A helix lined with carboxylates is an awkward surface to bind, because each acid that is covered gives up water and needs a polar partner in return. This site on a PPOX class F420-dependent enzyme from Actinomycetota posed that problem, along with a neighbouring loop that offered exposed backbone and a proline ring. The binder was a nanobody of 116 residues. All structures here were computed, and every statement about binding came from a prediction for the interface rather than a measurement.

Target sequence: MTLNPEVRRAFDSTALAHLATVLPDGSPHSIPLWVGTRGDHIVFLTGPQSRKARNLRRDPRVALSVAPADNPYQPVIVRGRVVEWIEGDAAWEIIDEISTKYIGQPYSREQDRVVLVVEAEHQTVGLT

Starting nanobody: QLQLVESGGGLVQAGGSLRLSCTASGSANAMGWFRQGPGKEREFVAVIFKISGETYYVDSVKGRFTISRDNAKNTLYLQMNSLKSEDTAVYYCAAFTGRKPIWEYWGKGTRVTVSS

This is the structural model for those sequences.
Amino acid sequence: MTLNPEVRRAFDSTALAHLATVLPDGSPHSIPLWVGTRGDHIVFLTGPQSRKARNLRRDPRVALSVAPADNPYQPVIVRGRVVEWIEGDAAWEIIDEISTKYIGQPYSREQDRVVLVVEAEHQTVGLT
Amino acid sequence: QLQLVESGGGLVQAGGSLRLSCTASGSANAMGWFRQGPGKEREFVAVIFKISGETYYVDSVKGRFTISRDNAKNTLYLQMNSLKSEDTAVYYCAAFTGRKPIWEYWGKGTRVTVSS
């Protein structure tokens, strides 16, 4: 699905995204994180044994929201699913891009990281 | 050993434009610009990634500055438009190769002064 321009702008900004995933008992889990875009996909990094990684191996459904800093009352909302897991050098290139966007520095290699690729299925701009 | 040499700094009036260049002796995963104003810490300005071509900017320069590169000349550029007195700084070219997660290579800098 092609990203709407407002959705792309929000996920390319330095605002944090809030990721929702599904826990084993079906209840919601939510966490703020760094995000980026790669073509028409949304990408993020995580530890391979993180709560969100474990949730997404079982149930790939996600919701993501961003409240832009310059207009927090017009949030951007995406529902979709993880369609790809990237590891190794290809992942670290994406990770360094995301890290440099948010903090101006490449990412520490102290701990292992993977990149999850999200295909958007629904996109909403604004509170409606 | 990657060597980076900046050029193109100078004196320019507010509202004016200036183009910085950085010639690299080799390839890097990312190249970028940093700046250090009088009495300030060095700050990130912009980056371009080699393979993806993606660019990122600090908020204060978005829409005014454009980073680009010429692969044939192994040269990085920073086009600076609508310059403000706050843009007065020494501008540094920097690079990382992916061997270490740091900006490992730095040029000596080129001075930009924006006068009112």
């Amino acid at each position: 699905m092609t990203l709407n321009p407002e959705v792309r702008r929000a996920f390319d900004s330095t605002a944090l995204a809030h990721l929702a995933t599904v826990l084993p008992d079906g209840s919601p889990h939510s966490i703020p994180l760094w995000v980026g875009t790669r073509g028409d996909h949304i990408v993020f990094l995580t530890g391979p044994q993180s709560r969100k990684a474990r949730n997404l191996r079982r149930d790939p459904r996600v919701a993501l929201s961003v409240a832009p800093a310059d207009n927090p009352y017009q949030p951007v909302i995406v529902r979709g699913r993880v369609v790809e897991w990237i590891e190794g050098d290809a992942a670290w290139e994406i990770i360094d891009e995301i890290s440099t966007k948010y903090i101006g520095q490449p990412y520490s290699r102290e701990q292992d990281r993977v990149v999850l690729v999200v295909e958007a299925e629904h996109q909403t701009v604004g509170l409606t | 050993q990657l060597q980076l040499v900046e050029s193109g700094g100078g004196l320019v009036q507010a509202g004016g434009s200036l183009r910085l260049s950085c010639t690299a002796s080799g390839s890097a995963n990312a190249m970028g610009w940093f700046r250090q104003g009088p009495g300030k810490e060095r700050e990130f300005v912009a980056v371009i990634f080699k393979i993806s071509g993606e660019t990122y900017y600090v908020d204060s320069v978005k829409g005014r500055f454009t980073i680009s590169r010429d692969n044939a000349k192994n040269t990085l550029y920073l086009q600076m438009n609508s310059l403000k007195s706050e843009d007065t700084a020494v501008y540094y070219c920097a690079a990382f190769t992916g061997r270490k997660p740091i900006w490992e290579y730095w040029g000596k800098g080129t001075r930009v002064t924006v006068s009112s």

Residues are numbered sequentially along each chain, not by an antibody scheme. In the starting model, the nanobody's CDR2 region lay against the target helix. Binder Phe49 rested on target Asp96, Glu97 and Thr100, while binder Ser52, Glu54 and Tyr56 gathered around Glu97. From CDR3, Phe96, Pro101 and Trp103 met the target loop running from Gly104 to Arg109. Each candidate was built from, and compared with, the best design up to that point, called the parent sequence.

The first candidate had threonine in place of binder Ser52 and gave a large predicted loss. The serine had hydrogen-bonded to target Glu97, and the variant could not be placed reliably on the enzyme. Threonine keeps the hydroxyl and adds only a methyl group, so the contacts did not explain a loss of this size.

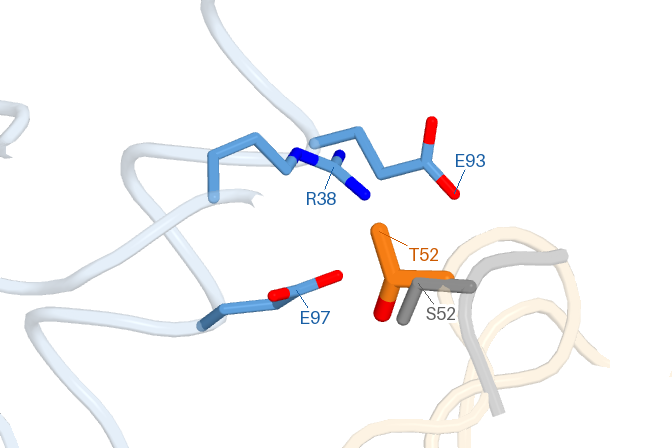
Threonine in place of Ser52, overlaid on the parent's pose, with the old side chain gray, the new one orange, and target Arg38, Glu93 and Glu97 blue. Dashes in these pictures mark polar contacts in a single prediction; some don't hold up in repeat predictions, and the text doesn't count them.

With tryptophan in place of binder Tyr56, predicted affinity decreased sharply. The tyrosine had hydrogen-bonded to target Glu97 while lying against both that residue and Lys101. No dependable model of the new complex emerged. Tryptophan is aromatic too, but it is bulkier and has no hydroxyl, so it probably could not reproduce that combination of packing and bonding.

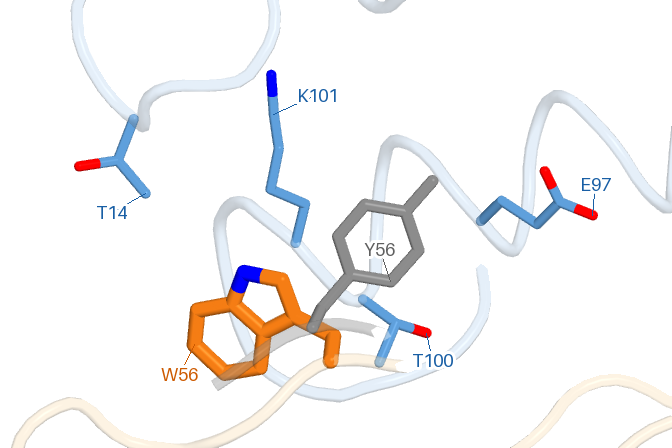
Tryptophan in place of Tyr56, with target Thr14, Glu97, Thr100 and Lys101.

Aspartate in place of Gly98, in the binder's CDR3, had a negative predicted effect. The glycine had only grazed target Arg109, and the variant's binding position was uncertain. So faint a contact explained little, though another negative charge may have been unwelcome near an already acidic surface.

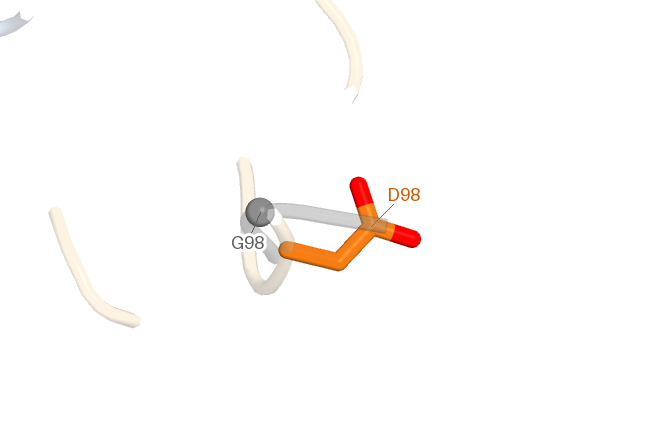
Aspartate in place of Gly98, with no target residue near enough to be drawn.

Putting tryptophan in place of binder Phe96 brought a large predicted loss. The phenyl ring had bridged the target's helix and loop, touching Asp96 on one and Pro106 on the other. The variant had no trustworthy bound arrangement, and a plausible reading was that the larger indole did not fit between them.

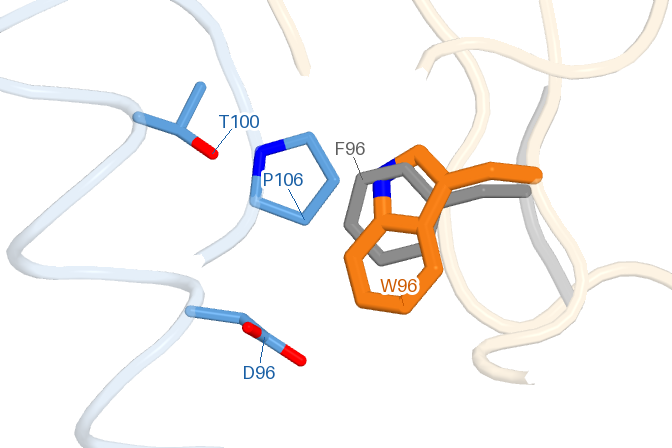
Tryptophan in place of Phe96, beside target Asp96, Thr100 and Pro106.

For asparagine in place of binder Tyr56, the predicted effect was strongly negative. The model no longer settled on a clear complex. An amide can donate a hydrogen bond, but this short side chain probably could neither reach target Glu97 nor cover Lys101 as the tyrosine had.

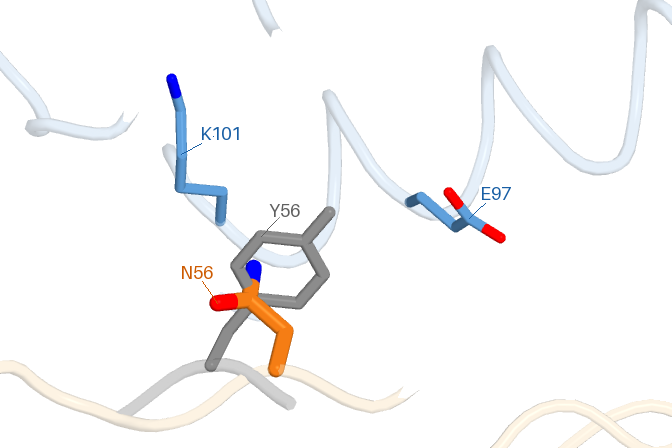
Asparagine in place of Tyr56, with target Glu97 and Lys101.

The next candidate combined serine in place of Val47, aspartate in place of Tyr56 and asparagine in place of Pro101, and predicted affinity decreased greatly. In the parent sequence, binder Val47 had leaned on target Thr100, Tyr56 on Glu97 and Lys101, and Pro101 on Ser108. New contacts could not be assigned. Each change removed nonpolar surface, and the aspartate would have set an acid near Glu97, but the loss could not be apportioned among them.

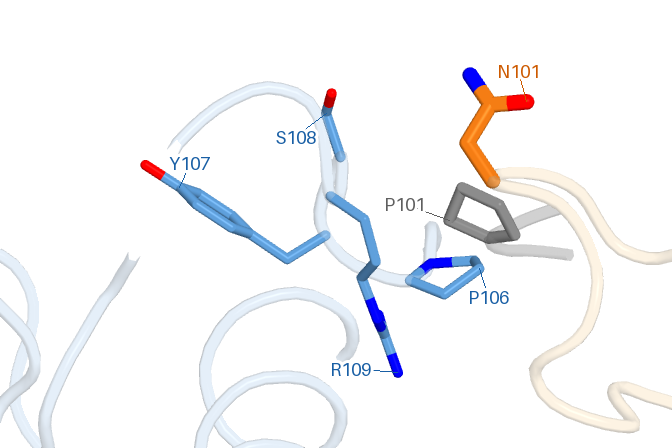
Asparagine in place of Pro101, overlaid on the parent's pose, with target Pro106, Tyr107, Ser108 and Arg109.

Serine in place of Val47, arginine in place of Ile51 and tyrosine in place of Ser52 together produced a large predicted loss. These binder positions had supplied, respectively, packing against target Thr100, a marginal touch on Glu93 and a hydrogen bond to Glu97. An arginine near Glu93 might have formed a salt bridge, but there was no reliable complex to show one. Crowding by the larger side chains and lost valine packing were both possible causes.

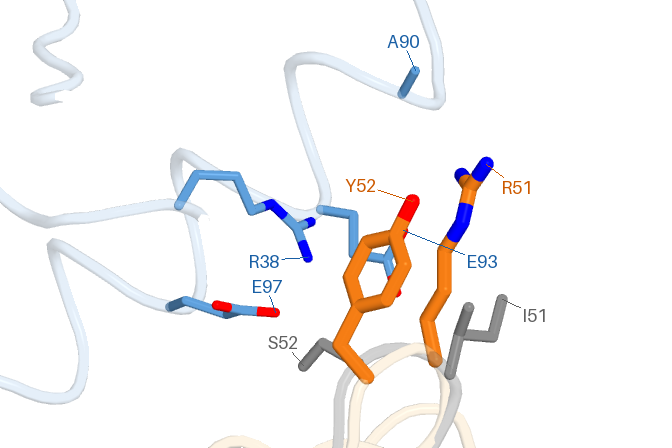
Tyrosine in place of Ser52 and arginine in place of Ile51, overlaid on the parent's pose, with target Arg38, Ala90, Glu93 and Glu97.

Valine in place of binder Phe96 decreased predicted affinity steeply. The variant's placement was unresolved, but valine was probably too short to span target Asp96 and Pro106 as the ring had. Taken with the tryptophan result, this suggested that size and shape mattered here, beyond hydrophobicity alone.

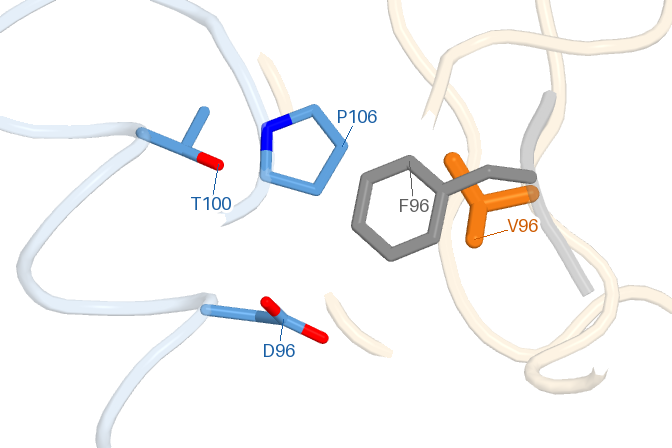
Valine in place of Phe96, overlaid on the parent's pose, with target Asp96, Thr100 and Pro106.

When valine stood in place of binder Phe49, the predicted loss was large. Phe49 had lain across target Asp96, Glu97 and Thr100, and without it no credible binding geometry was found. Even acidic residues have methylene groups that a flat ring can cover, and valine presumably covered too little of them.

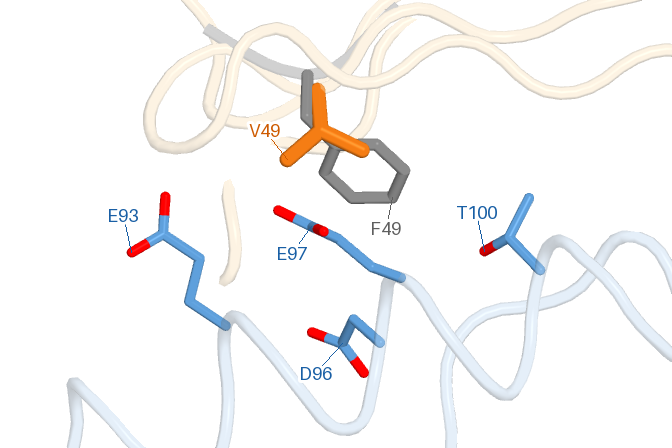
Valine in place of Phe49, overlaid on the parent's pose, with target Glu93, Asp96, Glu97 and Thr100.

Serine in place of binder Glu54 gave a predicted gain. The glutamate had pressed against target Glu97, acid beside acid, whereas the serine hydrogen-bonded to it. The benefit likely came from exchanging a repulsive neighbour for a neutral donor. Ser54 was carried into the parent sequence.

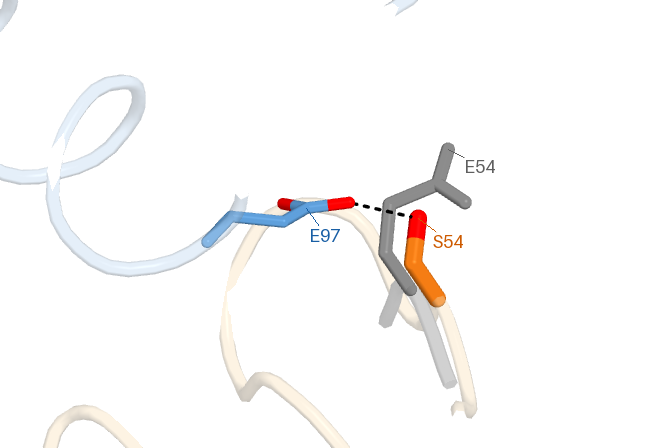
Serine in place of Glu54, with target Glu97.

With asparagine in place of binder Gly98, predicted affinity increased greatly. The glycine's glancing contact with target Arg109 gave way to a similarly light one with Asp89, too little to account for the gain. A neutral amide may have suited the vicinity of Asp89 better than a carboxylate, which would fit the earlier loss with aspartate. The parent sequence now held both Ser54 and Asn98.

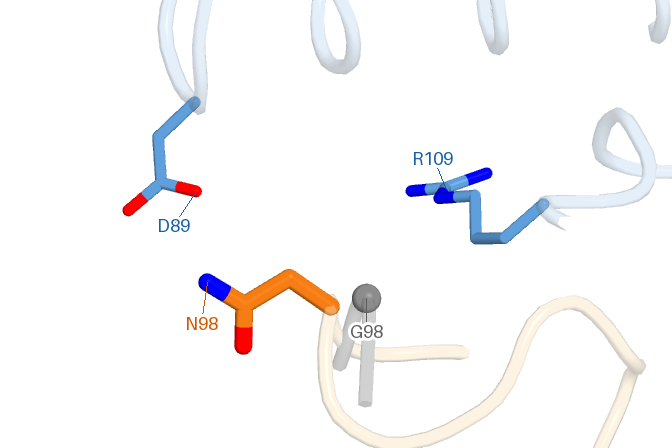
Asparagine in place of Gly98, with target Asp89 and Arg109.

A candidate bearing proline in place of Ser52, valine in place of Tyr56 and arginine in place of Phe96 showed a large predicted loss. It lacked the hydroxyls that binder positions 52 and 56 had offered to target Glu97, as well as the ring that had met Asp96 and Pro106. Its bound structure was too uncertain to read, and any of the changes could have contributed.

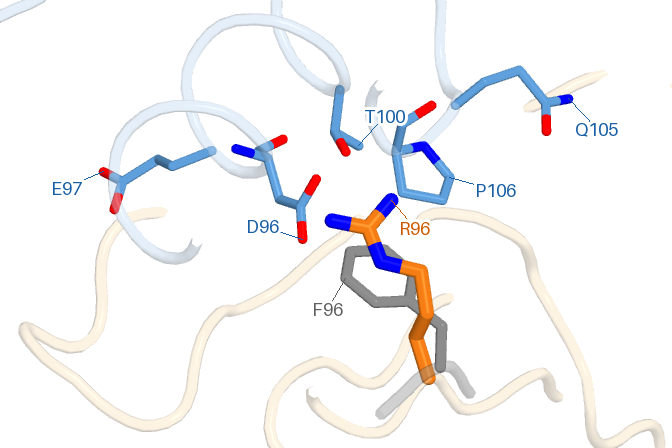
Arginine in place of Phe96, overlaid on the parent's pose, with target Asp96, Glu97, Thr100, Gln105 and Pro106.

Isoleucine in place of binder Phe49 had a strongly negative predicted effect. The packing on target Asp96, Glu97 and Thr100 gave way to an ill-defined complex. Isoleucine is larger than valine and thoroughly hydrophobic, so its failure pointed to a need for the ring's breadth and flatness.

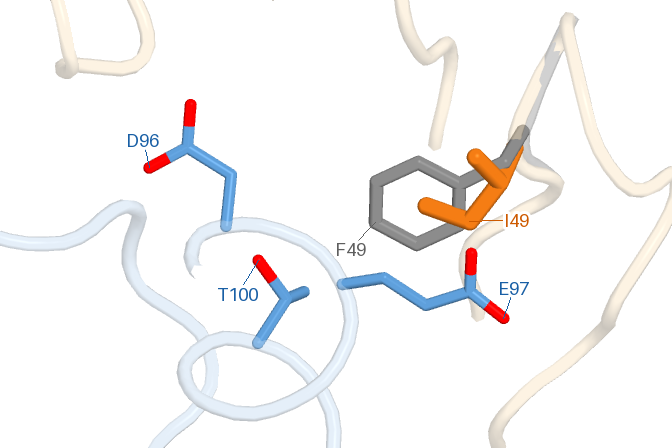
Isoleucine in place of Phe49, overlaid on the parent's pose, with target Asp96, Glu97 and Thr100.

Threonine in place of Ser52, asparagine in place of Ser54 and valine in place of Ile102 together produced a predicted gain. Binder Thr52 kept the hydrogen bond to target Glu97 and also rested against Arg38. Asn54 likewise bonded to Glu97 and now packed against it, while Val102 merely brushed Pro106, as isoleucine had. Elsewhere, binder Phe44 lost its contact with target Thr100. No single change could be credited, and since the same threonine had caused a large predicted loss in the starting nanobody, its effect apparently depended on the surrounding sequence. All three changes entered the parent sequence.

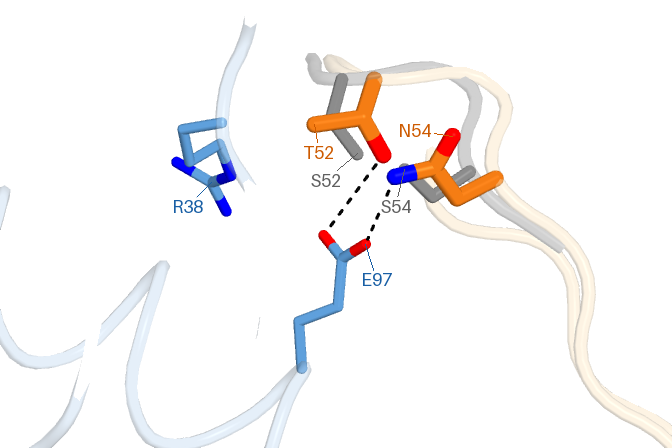
Threonine in place of Ser52 and asparagine in place of Ser54, with target Arg38 and Glu97.

With lysine in place of binder Phe49, predicted affinity decreased sharply. A positive charge might seem a natural match for target Asp96 and Glu97, yet no convincing complex formed in the model. Any attraction offered by a flexible, well-hydrated lysine seemingly failed to repay the lost ring packing.

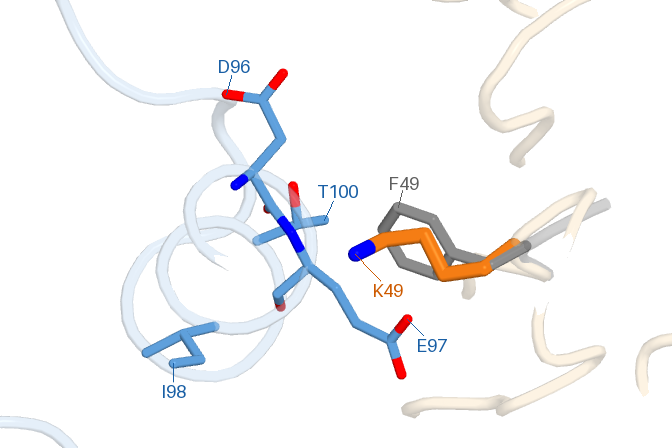
Lysine in place of Phe49, with target Asp96, Glu97, Ile98 and Thr100.

Asparagine in place of binder Phe49 resulted in a large predicted loss. Where this variant would sit remained unclear. A small polar amide was probably a poor substitute for the broad face that had covered target Asp96, Glu97 and Thr100, in keeping with the valine, isoleucine and lysine results.

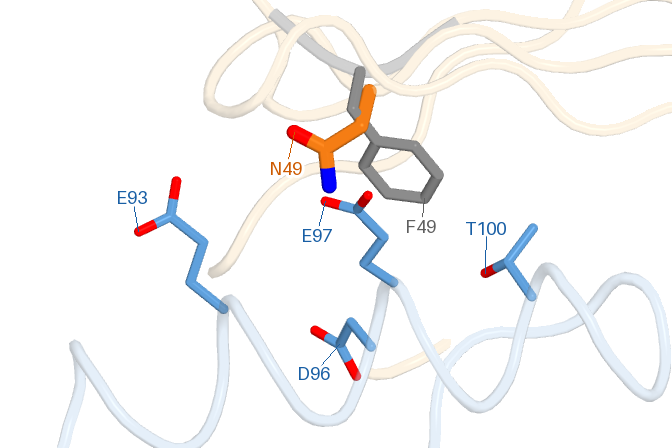
Asparagine in place of Phe49, with target Glu93, Asp96, Glu97 and Thr100.

The best design overall carried threonine in place of Ser52, asparagine in place of Glu54, asparagine in place of Gly98 and valine in place of Ile102. It showed a large predicted gain over the starting nanobody, and its interface was modelled with confidence.

Final nanobody: QLQLVESGGGLVQAGGSLRLSCTASGSANAMGWFRQGPGKEREFVAVIFKITGNTYYVDSVKGRFTISRDNAKNTLYLQMNSLKSEDTAVYYCAAFTNRKPVWEYWGKGTRVTVSS

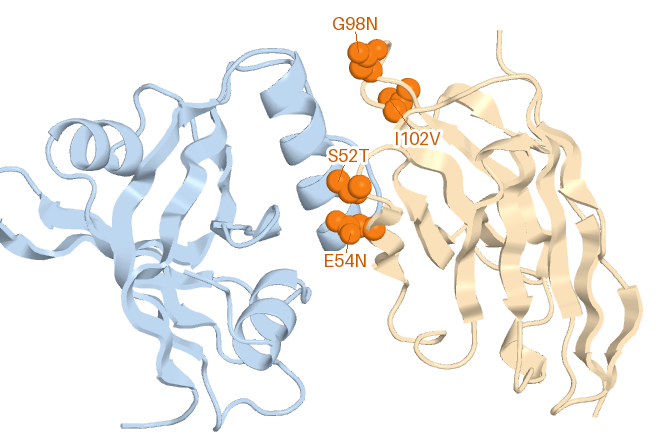
The whole final complex, with the target pale blue, the binder pale orange and the side chains that differ from the start shown as orange spheres.

For this target, the predictions favored closely fitted aromatic rings beside a cluster of neutral hydrogen-bond donors. Phenylalanine was preferred at binder position 49, across the acidic helix, and at 96, between target Asp96 and Pro106. Target Glu97 was best served by tyrosine at binder position 56, serine or asparagine at 54, and a small hydroxyl side chain at 52, where threonine succeeded only alongside other changes. Asparagine was favored at 98, for reasons the contacts left open.

The final model also placed binder Phe44 on target Gly104, Val47 on Thr100, Ile51 on Glu93, and Pro101 on Ser108 and Arg109. Binder Trp103 hydrogen-bonded to the Gly104 backbone and lay against Gln105. None of these binder positions was varied alone, so their individual needs remained unknown. The predictions argued against acids at binder positions 54 and 98, and against trading the rings at 49, 56 and 96 for any of the aliphatic, polar, charged or larger aromatic side chains tried there.